# Substitution by substitution: a minibinder for a Bacillales cation transporter

The target is a cation transporter from Bacillales, possibly just one domain of it.

Target sequence: MITAKMIVQNMKTEQDKQKVDAVLHDVWGVRQVEADLTTKEVLISYNENAASLHDFEQAIIDCGYQLAPQAE

Starting binder: SYREKGIAYVEKYIRFIEENARNGAPKEELKKMIKNVGYRLRLYARLSGDPDVMIRIFDEFVEQVKEILRKYGYDVSDFEEVIEKQRRYLEALR

In silico complex, binder last:
């Protein structure tokens, strides 16, 4: 179980936050999602044997949101 | 190669799906696993430039998933929408 961070650039409203939260929880292997509208940060606790950051990125893109490049 | 990566990923997920189906997992959990395969195969289609290969891998995955669903008493029709949606996403990359 590990944690990843993404920046969802156009998550502006509580509705956006709820949508992002629901989409990420719908990825198998996700344990917990914490999204912050002020910072645009989304923290994901997940089973790394089941999912990866790439899977979360694809799910967010499929919903029409944009991701900031991560310096990692 | 991305074809080999796709096949390996699908084989891992077939094992996940069968293990969870054997343990009585809700259909909504099994649907999530199908979506994860869709997410990863789309990534591999974009990186390889070859969505047709990934569509074939997805279709073989679906055949095996349907056998698992029937084996453990799930209604295959409950899964047709999520399967069709994932396939259409791959087709859109053509």
């Amino acid at each position: 179980m590990i944690t990843a961070k993404m920046i969802v650039q156009n998550m502006k409203t509580e509705q956006d936050k709820q949508k992002v939260d629901a989409v990420l929880h719908d990825v198998w292997g996700v344990r917990q999602v914490e999204a912050d509208l002020t910072t645009k940060e989304v923290l994901i606790s997940y089973n790394e044997n089941a999912a990866s950051l790439h899977d979360f990125e694809q799910a967010i893109i499929d919903c029409g949101y944009q991701l900031a490049p991560q310096a990692e | 190669s991305y074809r080999e990566k796709g096949i390996a990923y699908v084989e891992k997920y077939i094992r996940f799906i069968e293990e969870n189906a054997r343990n009585g997992a809700p259909k909504e959990e099994l649907k999530k696993m199908i979506k994860n395969v869709g997410y990863r195969l789309r990534l591999y289609a974009r990186l390889s430039g070859d969505p047709d290969v990934m569509i074939r891998i997805f279709d073989e995955f679906v055949e095996q998933v349907k056998e698992i669903l029937r084996k453990y008493g799930y209604d295959v029709s409950d899964f047709e929408e999520v399967i069709e949606k994932q396939r259409r996403y791959l087709e859109a990359l053509r």

Every structure and effect described here comes from computer prediction, with nothing measured in a lab.

## 1. M33Q + Y89E

The first mutant is M33Q + Y89E, and it is predicted to bind more loosely than the starting design. The binder's M33, on helix 2, rests against target W28, while its Y89, on helix 4, grazes target D62. The mutant has no reliable placement on the target. Glutamine may be too polar a partner for the tryptophan ring, and glutamate may repel D62.

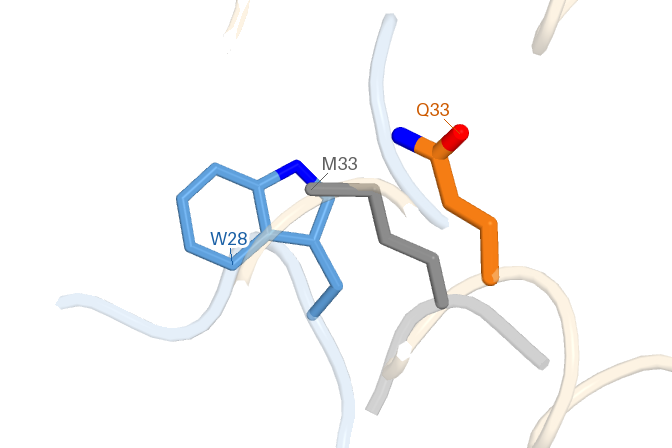
M33Q beside target W28, with the old side chain in gray, the new one in orange and target residues in blue. These views use one predicted model apiece and draw its polar contacts as dashes; the discussion ignores those that don't recur across predictions.

## 2. M33K + N36K

The predicted binding call for M33K + N36K is a loss. Both original side chains touch target W28, and the binder's N36, also on helix 2, hydrogen-bonds to its backbone. No dependable complex emerges, perhaps because two charged lysines are costly to bury beside an aromatic ring.

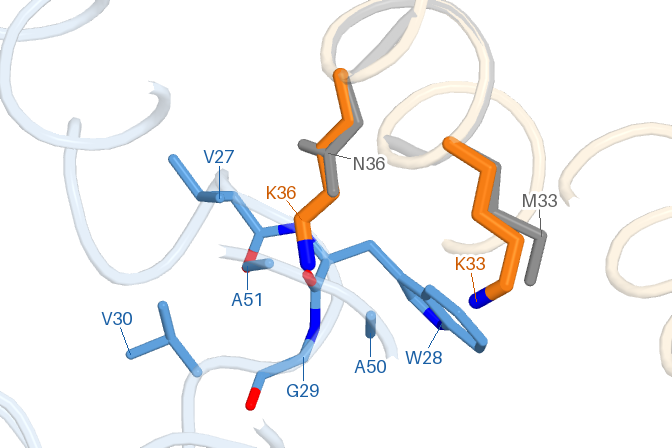
N36K and M33K, laid onto the earlier design's pose, near target V27, W28 and A50.

## 3. M33F + L43M

The M33F + L43M mutant's affinity is estimated to be lower than that of the running best, still the starting design. The binder's L43, farther along helix 2, leans on target H54. The mutant's position is uncertain, though both replacements are hydrophobic, which suggests that shape matters at one or both sites.

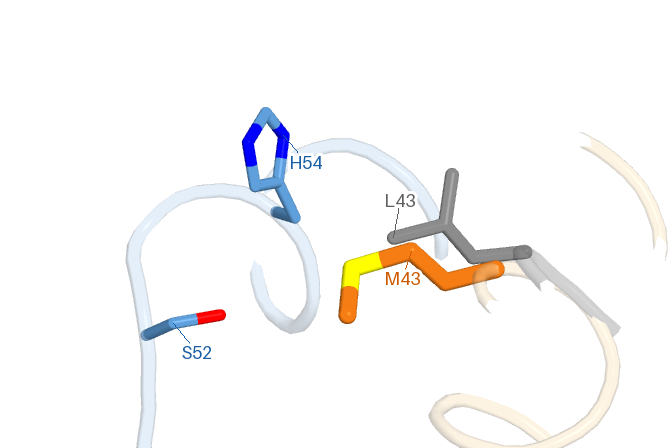
L43M near target S52 and H54.

## 4. F16M + Y39R

With F16M + Y39R, the binder is predicted to hold about as tightly as the running best, which stays in place. On helix 1, F16 touches target W28, N49 and A50, whereas methionine reaches only W28. On helix 2, arginine keeps Y39's contacts with target Q58 and A59 and adds a salt bridge to target D26. Elsewhere, the binder's E29 and R42 stop nestling against target W28 and Q58, respectively. The gains and losses may cancel.

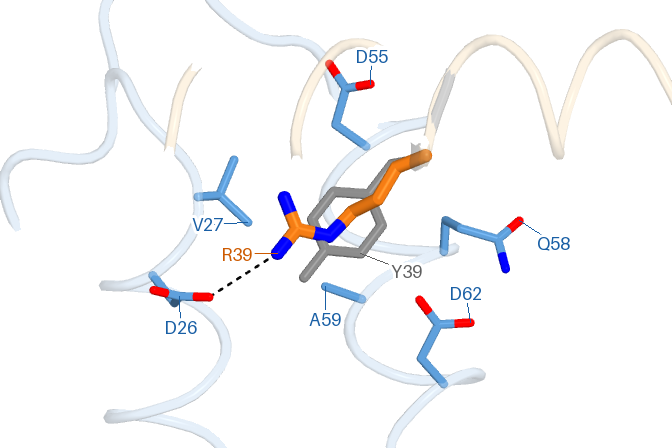
Y39R among target residues including D26, Q58 and A59.

## 5. K35E + L43H

For K35E + L43H, the computed call is a loss. The binder's K35, on helix 2, forms a salt bridge with target D26, so glutamate would put like charges together. Histidine also makes the partner of target H54 more polar. Either could be responsible, and the prediction settles on no clear arrangement.

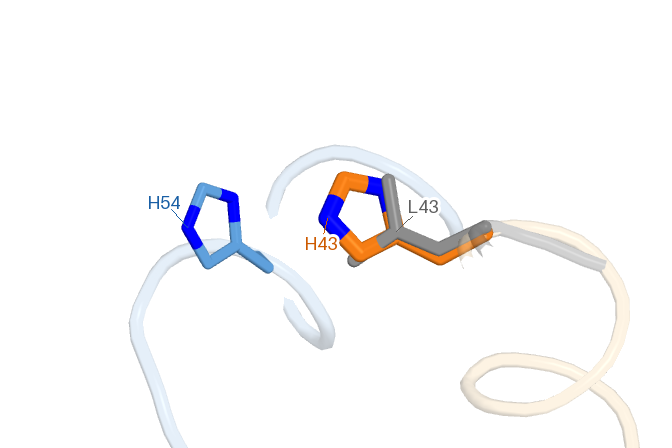
L43H, laid onto the earlier design's pose, beside target H54.

## 6. K12D + K32R

The affinity of K12D + K32R is estimated to be close to that of the running best, so neither substitution is kept. On helix 1, aspartate gives up K12's hydrogen bond to the backbone of target N49. On helix 2, arginine retains K32's contact with target D26 but loses W28. Both lost contacts seem dispensable.

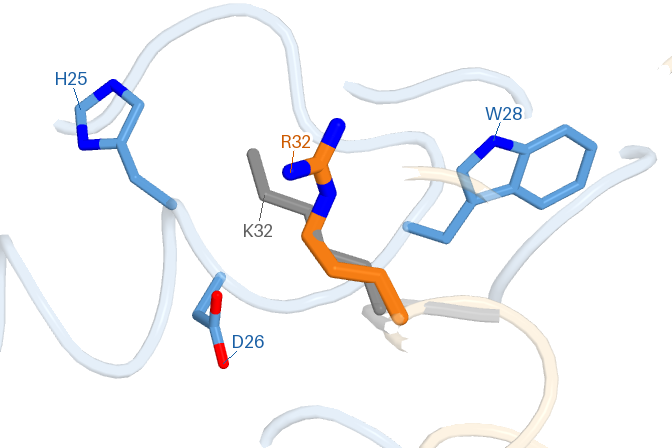
K32R near target H25, D26 and W28.

## 7. L43Y + V53A

Next is L43Y + V53A, a predicted tighter binder than the running best. Tyrosine keeps leucine's contact with target H54 and adds a hydrogen bond to it. Binder position 53, on helix 3, has no consistent target contact before or after. The new bond may help, but its effect cannot be separated from that of V53A. Both substitutions carry forward.

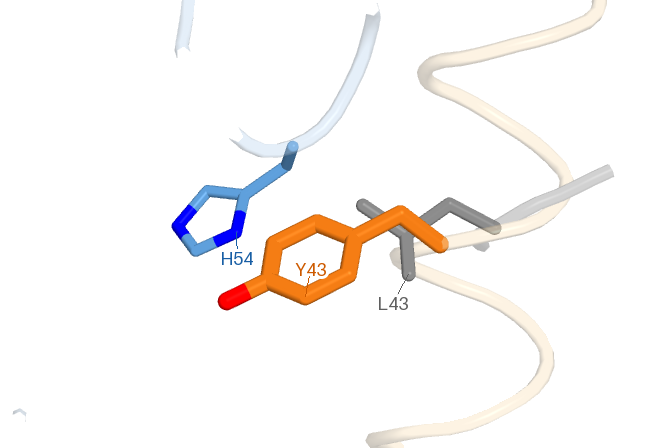
L43Y beside target H54.

## 8. N36F + R42Y

The predicted call for N36F + R42Y is a large loss. Phenylalanine cannot make N36's side-chain hydrogen bond to the backbone of target W28. The binder's R42, on helix 2, lies against target Q58 and pairs with target D62, and tyrosine lacks the charge for that salt bridge. The mutant finds no convincing way to dock.

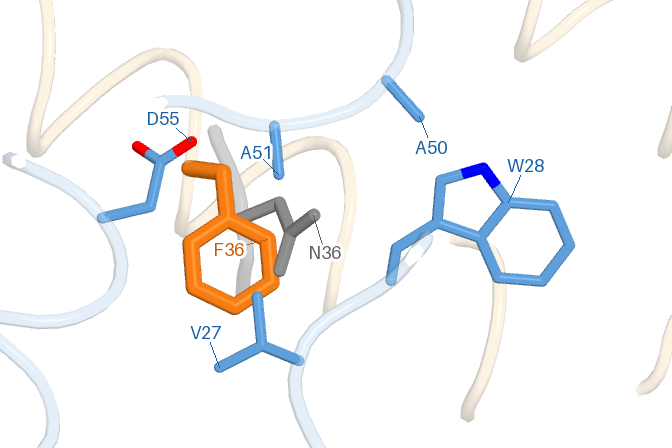
N36F near target V27, W28 and A50.

## 9. E29Y + M33Y

Affinity for E29Y + M33Y is estimated to be far lower than for the running best. The binder's E29, on helix 2, both touches and hydrogen-bonds to target W28, with M33 a turn away. Two bulky rings may crowd the tryptophan, though the modelled complex is too uncertain to show this.

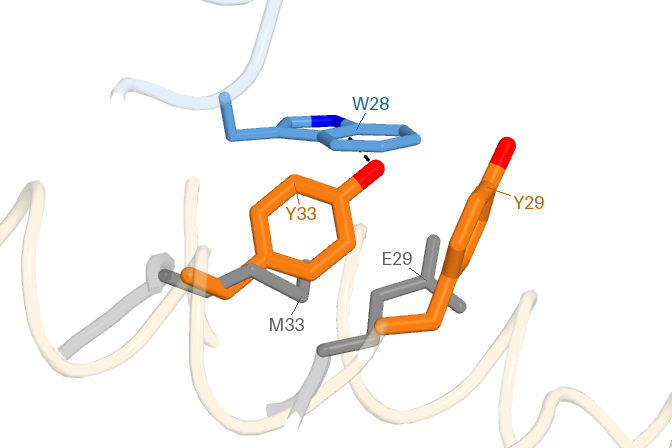
M33Y and E29Y around target W28.

## 10. E4R + E67R

E4R + E67R gives a binder predicted to be tighter than the running best, and both substitutions are kept. These binder positions, on helices 1 and 3, make no lasting target contact with either side chain, so contacts do not explain the result. Added positive charge might suit the target's acidic face, which includes D26, D55 and D62.

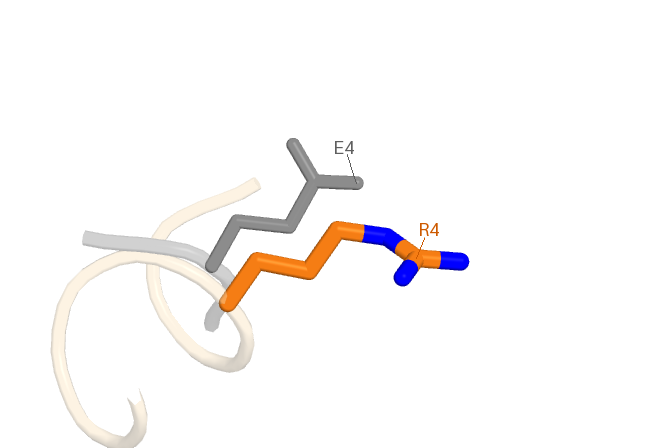
E4R, with no target residue close enough to be drawn.

## 11. F16V + R40Y

The computed call for F16V + R40Y is a large loss. The binder's R40, on helix 2, hydrogen-bonds to target S52 and forms a salt bridge with target D55. Tyrosine removes that charge, while valine may be too short to reach target W28 as F16 does. No trustworthy binding arrangement remains.

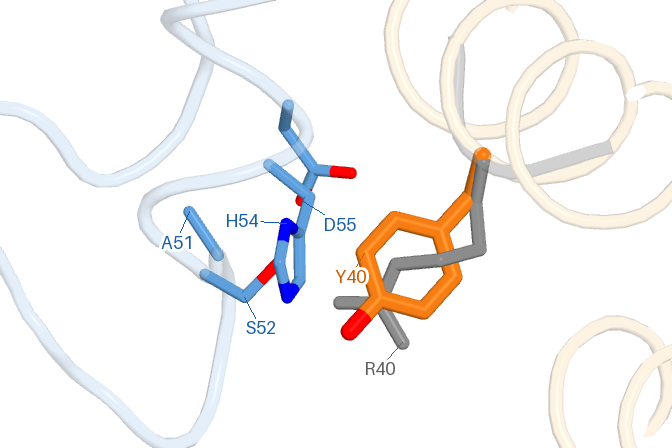
R40Y, laid onto the earlier design's pose, near target S52 and D55.

## 12. F16W + K35Y

The F16W + K35Y mutant's affinity is estimated to be below that of the running best. Tryptophan enlarges the ring facing target W28, and tyrosine cannot replace K35's salt bridge to target D26. With the complex unresolved, crowding and lost charge are both plausible causes.

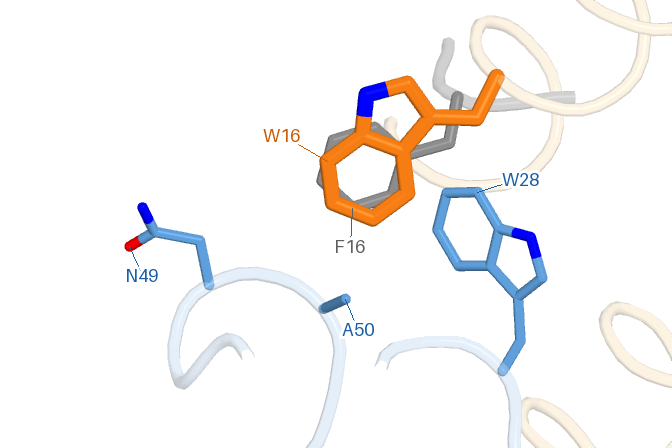
F16W near target W28, N49 and A50.

## 13. K35Y + Y43T

With K35Y + Y43T, the binder is predicted to be much looser than the running best and has no well-defined position on the target. The bridge to target D26 is again removed, and short threonine may fail to reach target H54, which Y43 touches and hydrogen-bonds to.

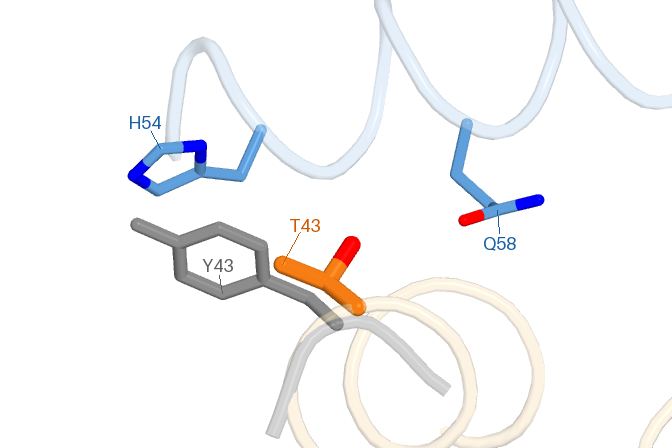
Y43T near target H54 and Q58.

## 14. Y9H + Y43L

The predicted call for Y9H + Y43L is a large gain, making this the running best. On helix 1, Y9 brushes target A50 and D55, while histidine brushes only A50. The restored leucine still meets target H54, without the hydrogen bond, and the binder's F16 regains contact with target A50. These small shifts hardly explain the size of the gain, and neither substitution can take sole credit. The bond to H54 does appear optional.

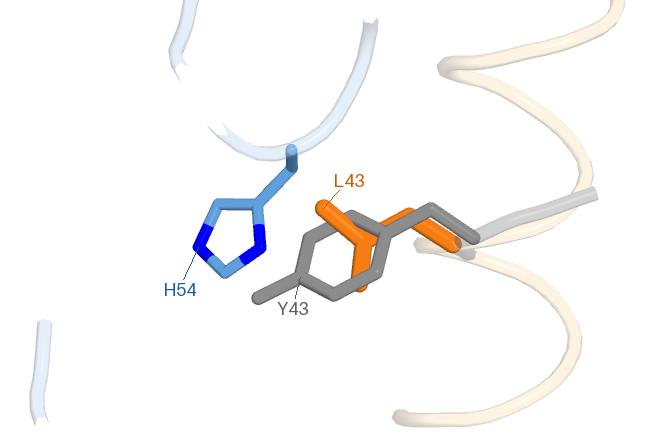
Y43L beside target H54.

## 15. E29K + N36R

For E29K + N36R, affinity is estimated to be far below that of the running best. Two hydrogen-bonding partners of target W28 become long, positive side chains, and the mutant cannot be placed reliably. Extra positive charge seems no help at this spot.

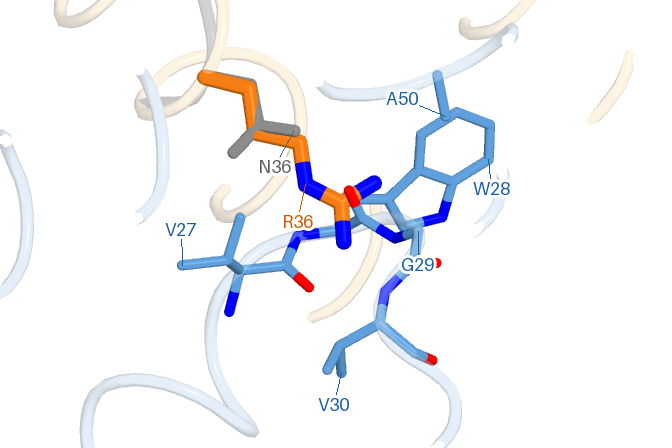
N36R, laid onto the earlier design's pose, near target V27, W28 and A50.

## 16. E29Q + N36V

E29Q + N36V yields a binder predicted to be much looser than the running best. Glutamine only skims target W28, and valine touches target V27 and W28, but both hydrogen bonds to W28 are gone. The binder's F16, K32 and Y89 also lose contact with target A50, W28 and D62, respectively. K32 gains a salt bridge to target D26 and the binder's R46 a hydrogen bond to target H54, apparently too little to compensate.

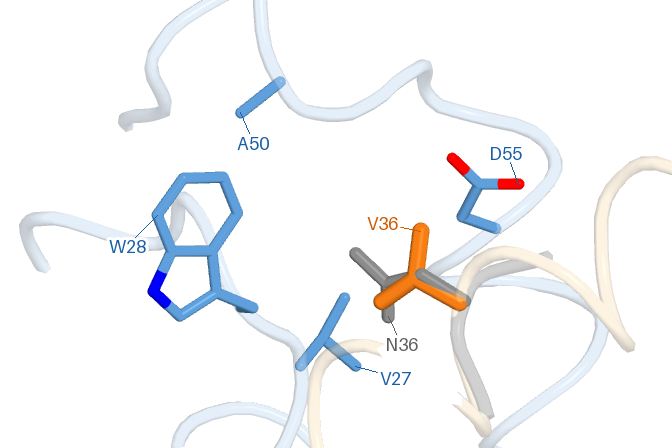
N36V near target V27, W28 and A50.

## 17. K32E + R40A

The computed call for K32E + R40A is a large loss. Replacing K32 with glutamate puts a negative charge where the binder meets target D26 and W28, and alanine cannot make R40's bonds to target S52 and D55. Either could explain why no credible complex forms.

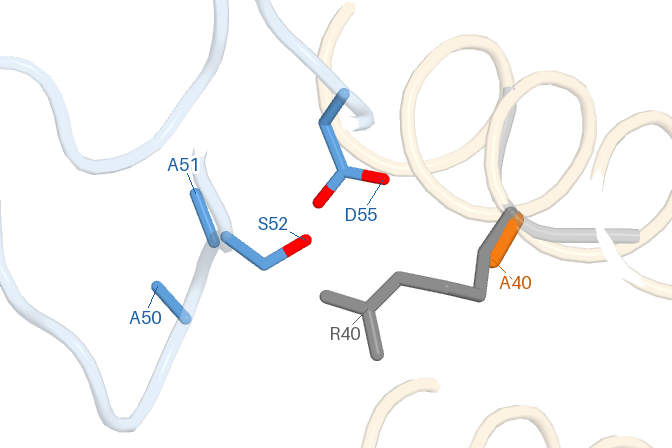
R40A, laid onto the earlier design's pose, near target S52 and D55.

## What this target wants

The overall best is mutant 14, which carries E4R + Y9H + V53A + E67R and has its original leucine back at 43. Its interface is modelled with confidence, and it is predicted to bind far more tightly than the starting design.

Final binder: SYRRKGIAHVEKYIRFIEENARNGAPKEELKKMIKNVGYRLRLYARLSGDPDAMIRIFDEFVEQVKRILRKYGYDVSDFEEVIEKQRRYLEALR

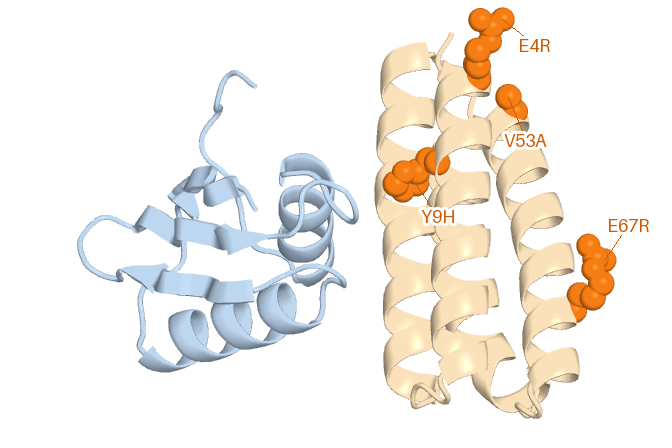
The final complex, with the target in pale blue, the binder in pale orange and side chains that differ from the start as orange spheres.

Because substitutions came in pairs, the preferences at single positions are inferences. The predictions favor a close fit around target W28, with hydrophobic contact from the binder's Y13, F16 and M33 and hydrogen bonds from its E29 and N36. Every mutant altering 29, 33 or 36 fares worse, whether the replacement is aromatic, aliphatic, polar or charged. At 16, methionine appears tolerable, while valine and tryptophan occur only in predicted losses.

They also favor positive side chains on helix 2 opposite the target's aspartates: K35 for D26, R40 for D55 and R42 for D62, with lysine or arginine at 32. Nearby, the binder's Y39 covers target Q58 and A59, and its R46 hydrogen-bonds to Q58. Binder position 43 suits leucine or tyrosine against target H54.

The changes to avoid are those that disturb the fit around W28, remove a salt bridge or put an acid beside D26. The predictions instead favor keeping that core and varying the edges and more distant positions, where all the retained substitutions lie.